The target is phage antitermination protein Q, which helps RNA polymerase read through transcription terminators. The binding site is a largely helical surface near its C-terminus, bordered by loops, and the binder is a 63-residue minibinder that lays two helices against it.

Target sequence: MNAINTNKTMDWSKYTIDGWLEQFGAWCETLRMKGGDLPDGLHINQIYWLMREAGMKMPKGKSYIRCNIDDYEADQVQALLRSLMNSDNTDFITKFALICLIKNKVENKGLGMVAKETNQSKAQAAIMVSCARFYIAGHDKRLKN

Starting binder: FLRLLKRALLRAIAEAQRRYQEMIEQGDEEEREEARREAEAMGEEAERTLEALERLMEEERRR

Predicted complex (target, then binder):
């Protein structure tokens, strides 16, 4: 339940934007491997919903990234993603760009696979991923590139 | 579609640049120097990304 416990302080400087997304993906994968589901009605379901809107494909490939973040840090990254995807300032193209970035960094998929799953050229997918990163950088100044 | 993407990209770049300017103006000396380096790196990436998008737009016009 409660993701914004004031007993901890988030050090956003610990990773870049890409690093935080990769760590969040590793955190999600660690929970999946332990056979546990994420809490009901929560952050991973939001990501699945976004993947469906982007033209759903089955996740593929080996993804192993050592998870170095705790549950609080993961909750903060999820809250950031949810805020970005639900903001009225985030138009449809920017949401699509964010989905490309999520596939690339959270799901640990190469740009070729992102392009295939979103029916884009690899060059266009790369531009979409960069656009999403710029959008995040302008949205939350505590994140670094 | 690509024209809308360019508009979104330019807007995102401008907002990010504005945020770095605020950090440069408000931080201590170490924070300001780091923000300047990050802003410079972001500017270089933005130029490459815009060039890549312009190439895609040119390719689409040839079709």
């Amino acid at each position: 339940m409660n993701a914004i416990n004031t007993n901890k302080t988030m050090d956003w400087s610990k990773y870049t934007i890409d690093g935080w997304l990769e760590q969040f993906g590793a955190w999600c994968e660690t929970l999946r491997m332990k056979g546990g589901d994420l809490p009901d009605g929560l952050h991973i379901n939001q990501i699945y919903w976004l993947m469906r809107e982007a033209g759903m494909k089955m996740p593929k490939g080996k993804s192993y990234i050592r998870c170095n973040i705790d549950d609080y840090e993961a909750d903060q990254v999820q809250a950031l993603l949810r805020s970005l995807m639900n903001s009225d300032n985030t138009d449809f193209i920017t949401k699509f760009a964010l989905i490309c970035l999520i596939k690339n960094k959270v799901e640990n998929k190469g740009l070729g696979m992102v392009a295939k799953e979103t029916n884009q050229s690899k060059a266009q997918a790369a531009i979409m991923v960069s656009c999403a990163r710029f959008y995040i950088a302008g949205h939350d100044k505590r994140l670094k590139n | 579609f690509l024209r809308l993407l360019k508009r979104a990209l330019l807007r995102a770049i401008a907002e990010a640049q504005r945020r770095y300017q605020e950090m440069i103006e408000q931080g201590d000396e170490e924070e300001r120097e780091e923000a300047r380096r990050e802003a410079e790196a972001m500017g270089e990436e933005a130029e490459r990304t815009l060039e890549a998008l312009e190439r895609l737009m040119e390719e689409e016009r040839r079709r």

Binder helix 1 runs past target residues I93, C131, F134 and Y135 toward the loop holding K141, while helix 2 returns along F134, R133 and I127. Substitutions are always in the binder, and each mutant is built on and compared with the best design so far, the current lead. All structures and outcomes here come from computer prediction, and none has been confirmed by experiment.

Problem: Q17 in helix 1 and A39 in helix 2 have no steady contact with the target. What does Q17M/A39L do?

Solution: Predicted affinity is about the same. Neither new side chain engages the target, which probably explains the indifference. Binder Y20 gains a hydrogen bond to the backbone of target N145, with no evident benefit.

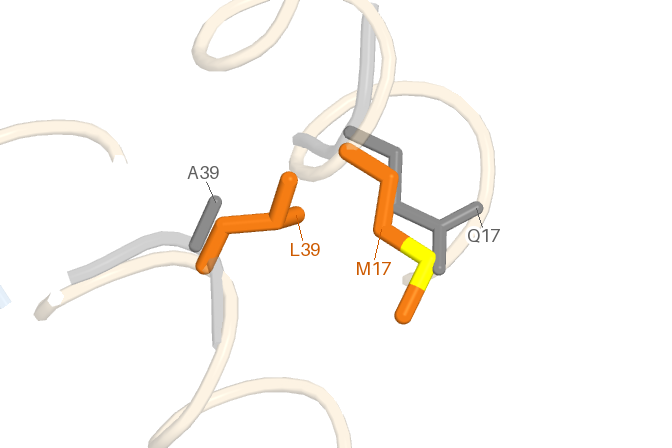
Q17M/A39L, with no target residue near enough to draw; close-ups show old side chains in gray, new ones in orange and target residues in blue. Only one of the repeated predictions is pictured each time, with dashes for its possible hydrogen bonds; the text counts only contacts that most of the models share.

Problem: In helix 2, E38 rests against target K144 and A46 against target F134. How does E38F/A46R fare?

Solution: It is an equally good predicted binder. F38 lies against target N145, and R46 only grazes F134. Binder R11 and T49 gain hydrogen bonds to the target's N89 backbone and S130, respectively, so gains and losses may cancel.

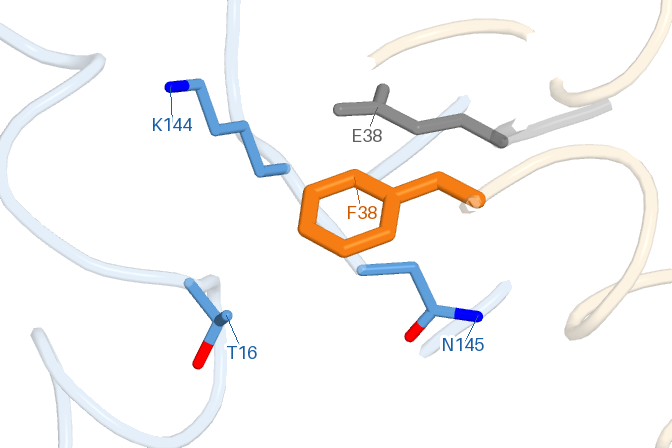
E38F beside target T16, K144 and N145.

Problem: L2, at the start of helix 1, just brushes target Q124. What happens with L2M?

Solution: Predicted affinity holds steady. The longer, flexible methionine makes fuller contact with Q124, but touching this polar residue at the edge of the site seems to add little.

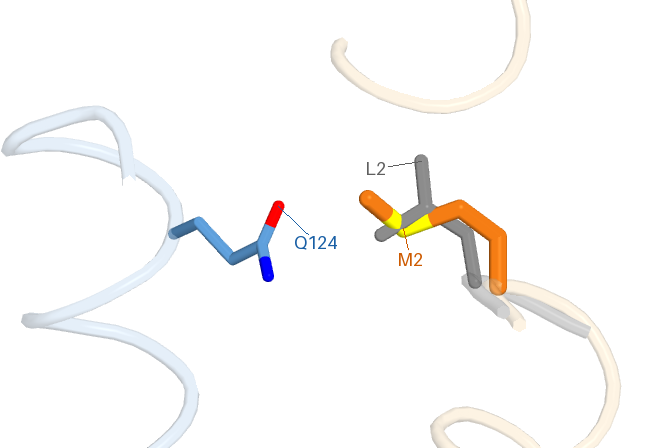
L2M beside target Q124.

Problem: In helix 1, A8 sits against target I93, and A12 against target F134 and Y135. What comes of A8G/A12S?

Solution: This is a much poorer predicted binder, with no reliable bound structure. Glycine removes a methyl group and favors helices less, while serine brings a hydroxyl to an aromatic surface. Either could be responsible.

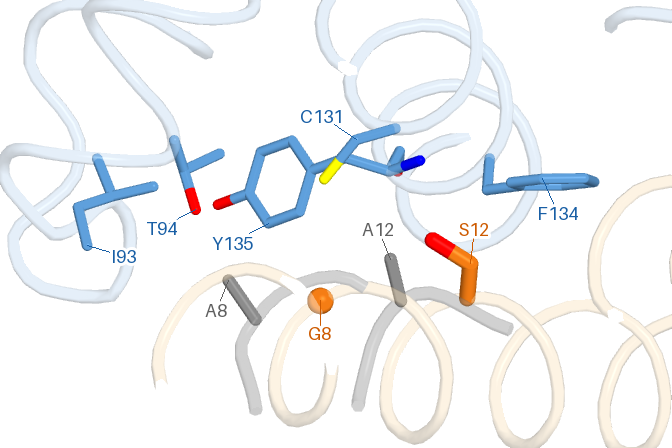
A8G/A12S overlaid on the lead's pose, with target I93, T94, C131, F134 and Y135.

Problem: M42 in helix 2 leans on target F134. What is the effect of M42G?

Solution: Predicted affinity decreases sharply, and the binder has no dependable placement. Glycine probably costs twice here, stripping hydrophobic cover from the F134 ring and loosening the helix that carries neighboring contacts.

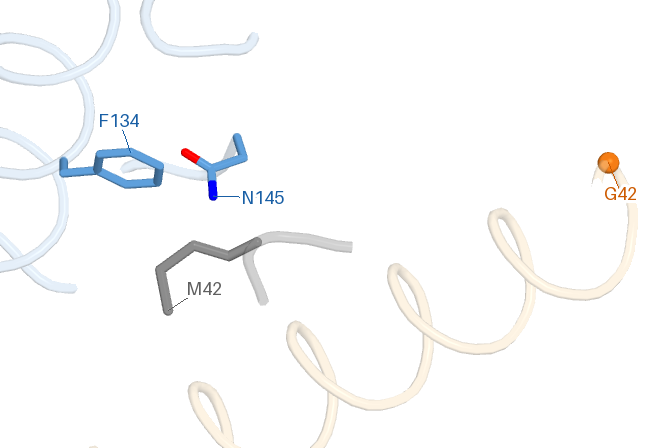
M42G overlaid on the lead's pose, with target F134 and N145.

Problem: M23 in helix 1 lies against target K141. How does M23E compare?

Solution: The mutant is a better predicted binder and becomes the current lead. E23 hardly touches K141, while binder E38 gains a hydrogen bond to the backbone of target N145. A negative charge may suit this lysine-bearing loop, though no salt bridge from E23 appears.

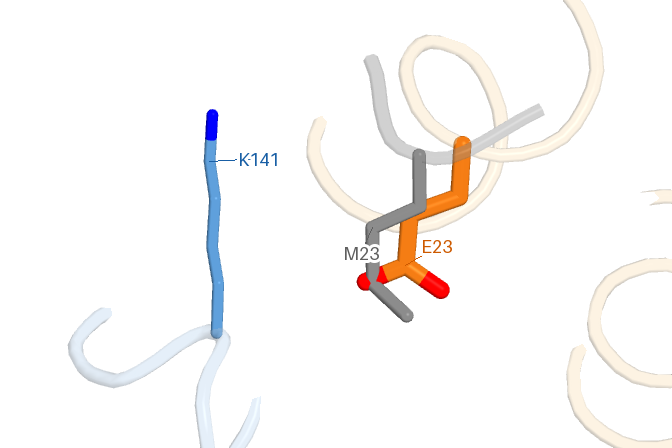
M23E beside target K141.

Problem: In the current lead, R19 of helix 1 hydrogen-bonds to the backbone of target A137, K141 and L143 and lies along K141, which E23 grazes. What does R19K/E23D do?

Solution: Predicted affinity decreases. K19 touches target G138 and K141 but makes none of those hydrogen bonds, D23 remains marginal, and binder E38 loses its bond to N145. Arginine's branched tip can reach several backbone carbonyls more readily than lysine's single amine, making R19K the likelier cause, although it is not tested alone.

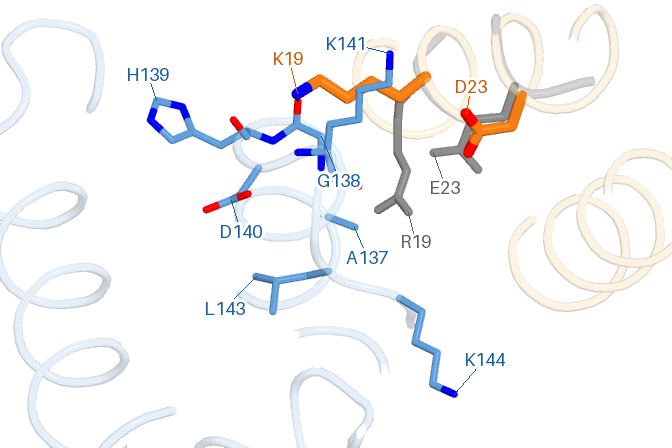
R19K/E23D beside the target stretch from A137 to K144.

Problem: A16 in helix 1 contacts target A137, while E38 touches target K144 and bonds to the N145 backbone. Where does A16H/E38A land?

Solution: It is a far poorer predicted binder. H16 still contacts A137, but A38 has no steady partner. Histidine may crowd a tight spot, and losing E38's contacts may contribute. Since the earlier E38F mutant holds its ground, glutamate itself appears dispensable there.

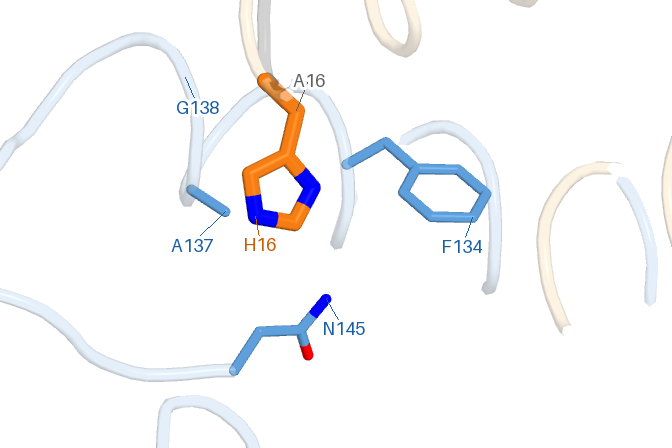
A16H with target F134, A137, G138 and N145.

Problem: L9 in helix 1 meets target C131 and F134. E45 in helix 2 also touches F134, hydrogen-bonds to target S130 and forms a salt bridge with target R133. What about L9F/E45P?

Solution: Predicted affinity decreases steeply, and no convincing complex emerges. Proline cannot make glutamate's polar contacts and tends to break helices, while phenylalanine may overfill leucine's space. The two effects cannot be separated.

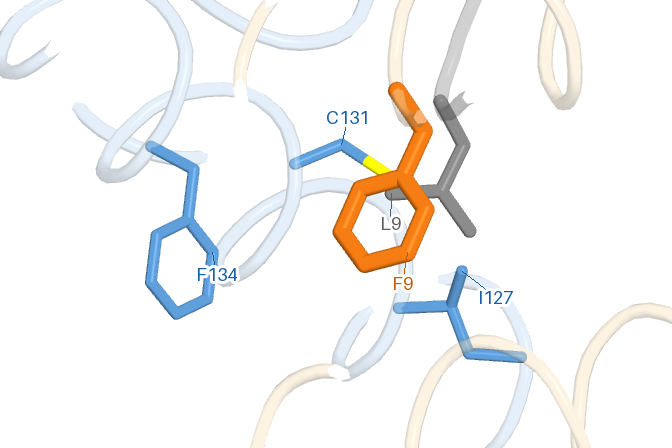
L9F with target I127, C131 and F134.

Problem: E40 in helix 2 makes no lasting target contact. What follows from E40A?

Solution: Predicted affinity is essentially unchanged. A40 also stays clear of the target, and alanine is comfortable in a helix. A salt bridge between binder E22 and target K141 disappears without apparent cost.

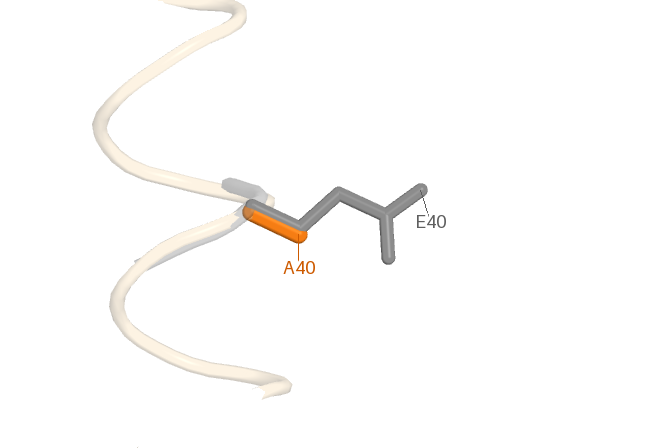
E40A, with no target residue near enough to draw.

Problem: T49 in helix 2 touches target I127. How does T49L perform?

Solution: It is a poorer predicted binder. L49 reaches target I127, S130 and F134, but binder L9 and A46 both lose contact with F134, and E38 loses its bond to N145. Binder L2 gains contact with target Q124. The bulkier leucine seems to enlarge its own footprint by displacing its neighbors.

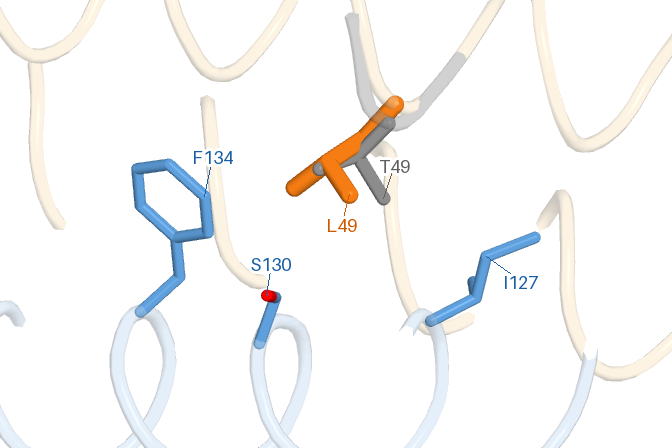
T49L with target I127, S130 and F134.

Problem: Along helix 2, A46 contacts target F134 and A52 contacts target I127. What does A46M/A52W bring?

Solution: Predicted affinity stays level. M46 keeps the F134 contact, and W52 spreads over target A123, A126 and I127. Binder L2, M42 and T49 gain contacts, but E38 and E45 lose hydrogen bonds and L56 leaves target Q124. There is apparently room for these larger residues, with no net reward.

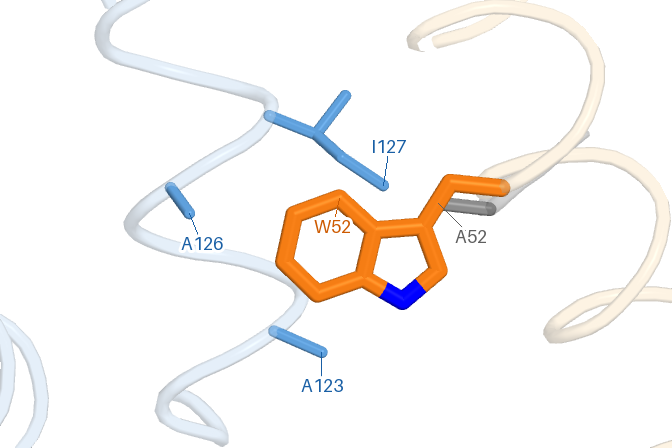
A52W with target A123, A126 and I127.

Problem: A12 nestles against target F134 and Y135, and E38 contacts target K144 and N145. What is the result of A12V/E38T?

Solution: The mutant is a much poorer predicted binder and has no well-defined docking position. Both new residues branch at the beta carbon, which helices disfavor, and valine may be too wide beside the aromatic rings. Both mutants altering A12 fare badly, suggesting a close fit, though each carries a second substitution.

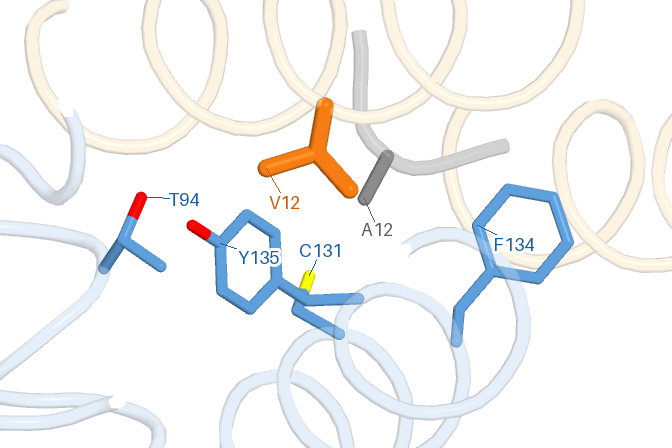
A12V with target T94, C131, F134 and Y135.

Problem: L2 lightly touches target Q124, and A46 lies against target F134. How does L2E/A46V turn out?

Solution: Predicted affinity decreases greatly, leaving the bound arrangement uncertain. Mutants with arginine or methionine at binder position 46 keep pace, so size alone is an unlikely explanation. Valine's branching close to the backbone could be the trouble, as could the new charge at position 2.

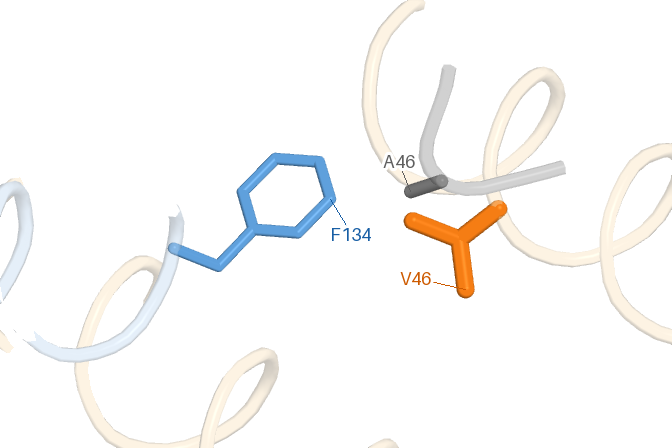
A46V beside target F134.

Problem: E15 in helix 1 only skims target G138 and H139. What does E15M change?

Solution: Predicted affinity increases, and this mutant takes over as the current lead. M15 settles against target Y135, G138 and H139, while binder R11 gains a hydrogen bond to target N89 and a salt bridge with target D91. A flexible nonpolar chain probably suits the tyrosine surface better than a carboxylate. Removing the nearby negative charge may also free R11 to face the target.

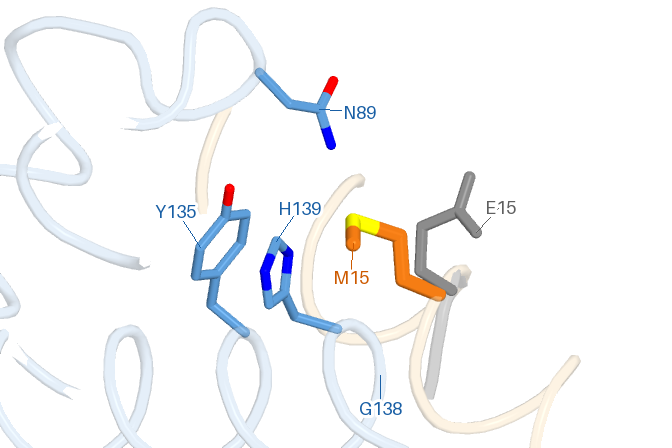
E15M with target N89, Y135, G138 and H139.

Problem: In this lead, A16 makes only faint contact with target F134, A137 and G138. What happens with A16K?

Solution: It is a far poorer predicted binder, for which no trustworthy complex is found. Alanine's light contact apparently does not mean spare room: lysine likely forces a long, charged chain into a narrow gap. The earlier A16H mutant fits the same reading.

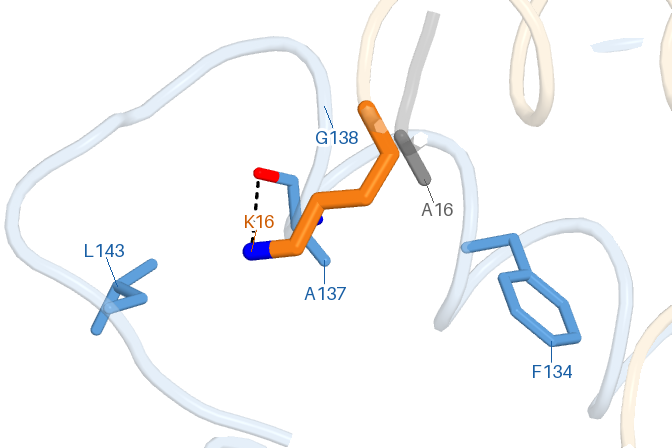
A16K with target F134, A137, G138 and L143.

Problem: M15 lies across target Y135, G138 and H139. How does M15H measure up?

Solution: Predicted affinity decreases. H15 keeps only a glancing contact with G138, and binder R11 loses its hydrogen bonds to target N89. Like glutamate, the polar histidine fails to cover Y135, supporting the idea that methionine's flexible hydrophobic reach is what helps.

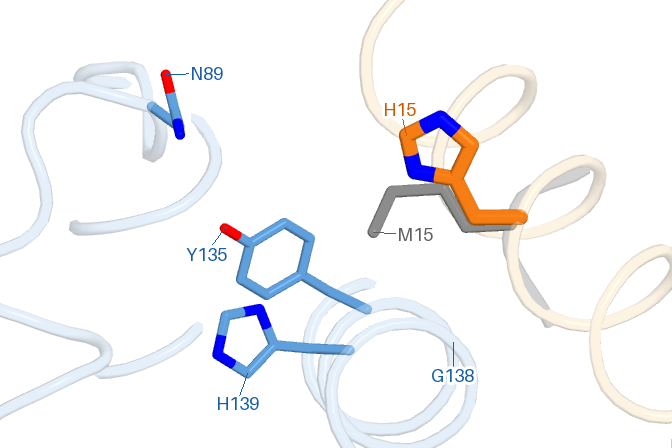
M15H with target N89, Y135, G138 and H139.

Problem: F1, in the binder's N-terminal loop, rests on target I93 and F96, while E44 in helix 2 has no steady target contact. What does F1M/E44R do?

Solution: It is a better predicted binder and becomes the current lead. M1 only grazes target I93, Q124 and M128, and R44 stays off the interface. Binder L2 gains contact with Q124, while M15 loses target H139 and E38 loses target K144. These contacts do not explain the improvement, and neither substitution can be credited alone.

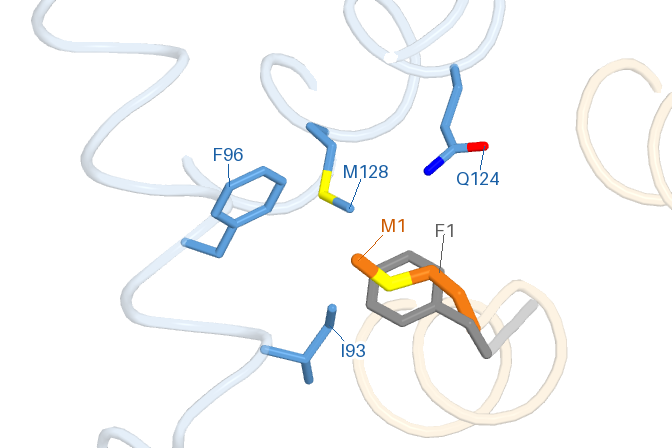
F1M with target I93, F96, Q124 and M128.

That mutant is the best design overall. It carries F1M/E15M/M23E/E44R and is a far better predicted binder than the starting design, with a confidently modelled interface.

Final binder: MLRLLKRALLRAIAMAQRRYQEEIEQGDEEEREEARREAEAMGREAERTLEALERLMEEERRR

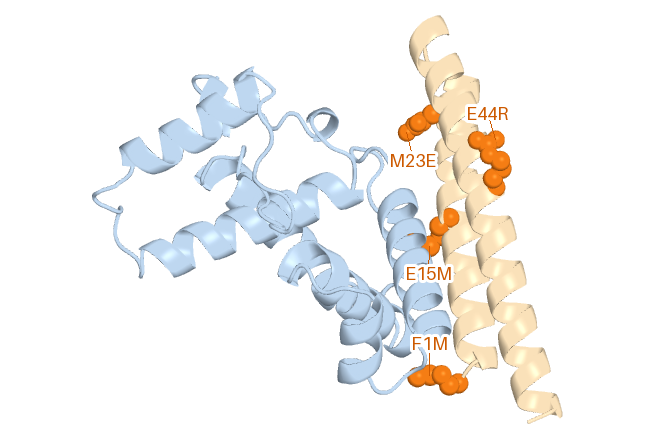
The final complex, with the target in pale blue, the binder in pale orange and side chains that differ from the start as orange spheres.

For this target, the predictions favor a close hydrophobic fit around F134 and I127. Binder L9, A12, I13, M42 and A46 surround F134, while L5, T49, A52, L53 and L56 cover I127, and A8 meets I93. Small residues look best at binder positions 8, 12 and 16, threonine is preferred to leucine at 49, and methionine at 15 supplies a flexible nonpolar contact with target Y135.

Around this core, the predictions favor well-placed polar partners: binder R19 for the backbone of target A137, K141 and L143, R11 for target N89 and D91, and E45 for target S130 and R133. Near target K141, binder E22 forms a salt bridge, and glutamate is preferred to methionine at 23.

The modelled results argue against bulk at binder position 16 and glycine at 42. Less certainly, because the substitutions come in pairs, they also argue against glycine, proline or new beta-branched residues elsewhere on the binding face. A larger contact area is not enough by itself, and a substitution is best judged by what its neighbors keep as well as by what it touches.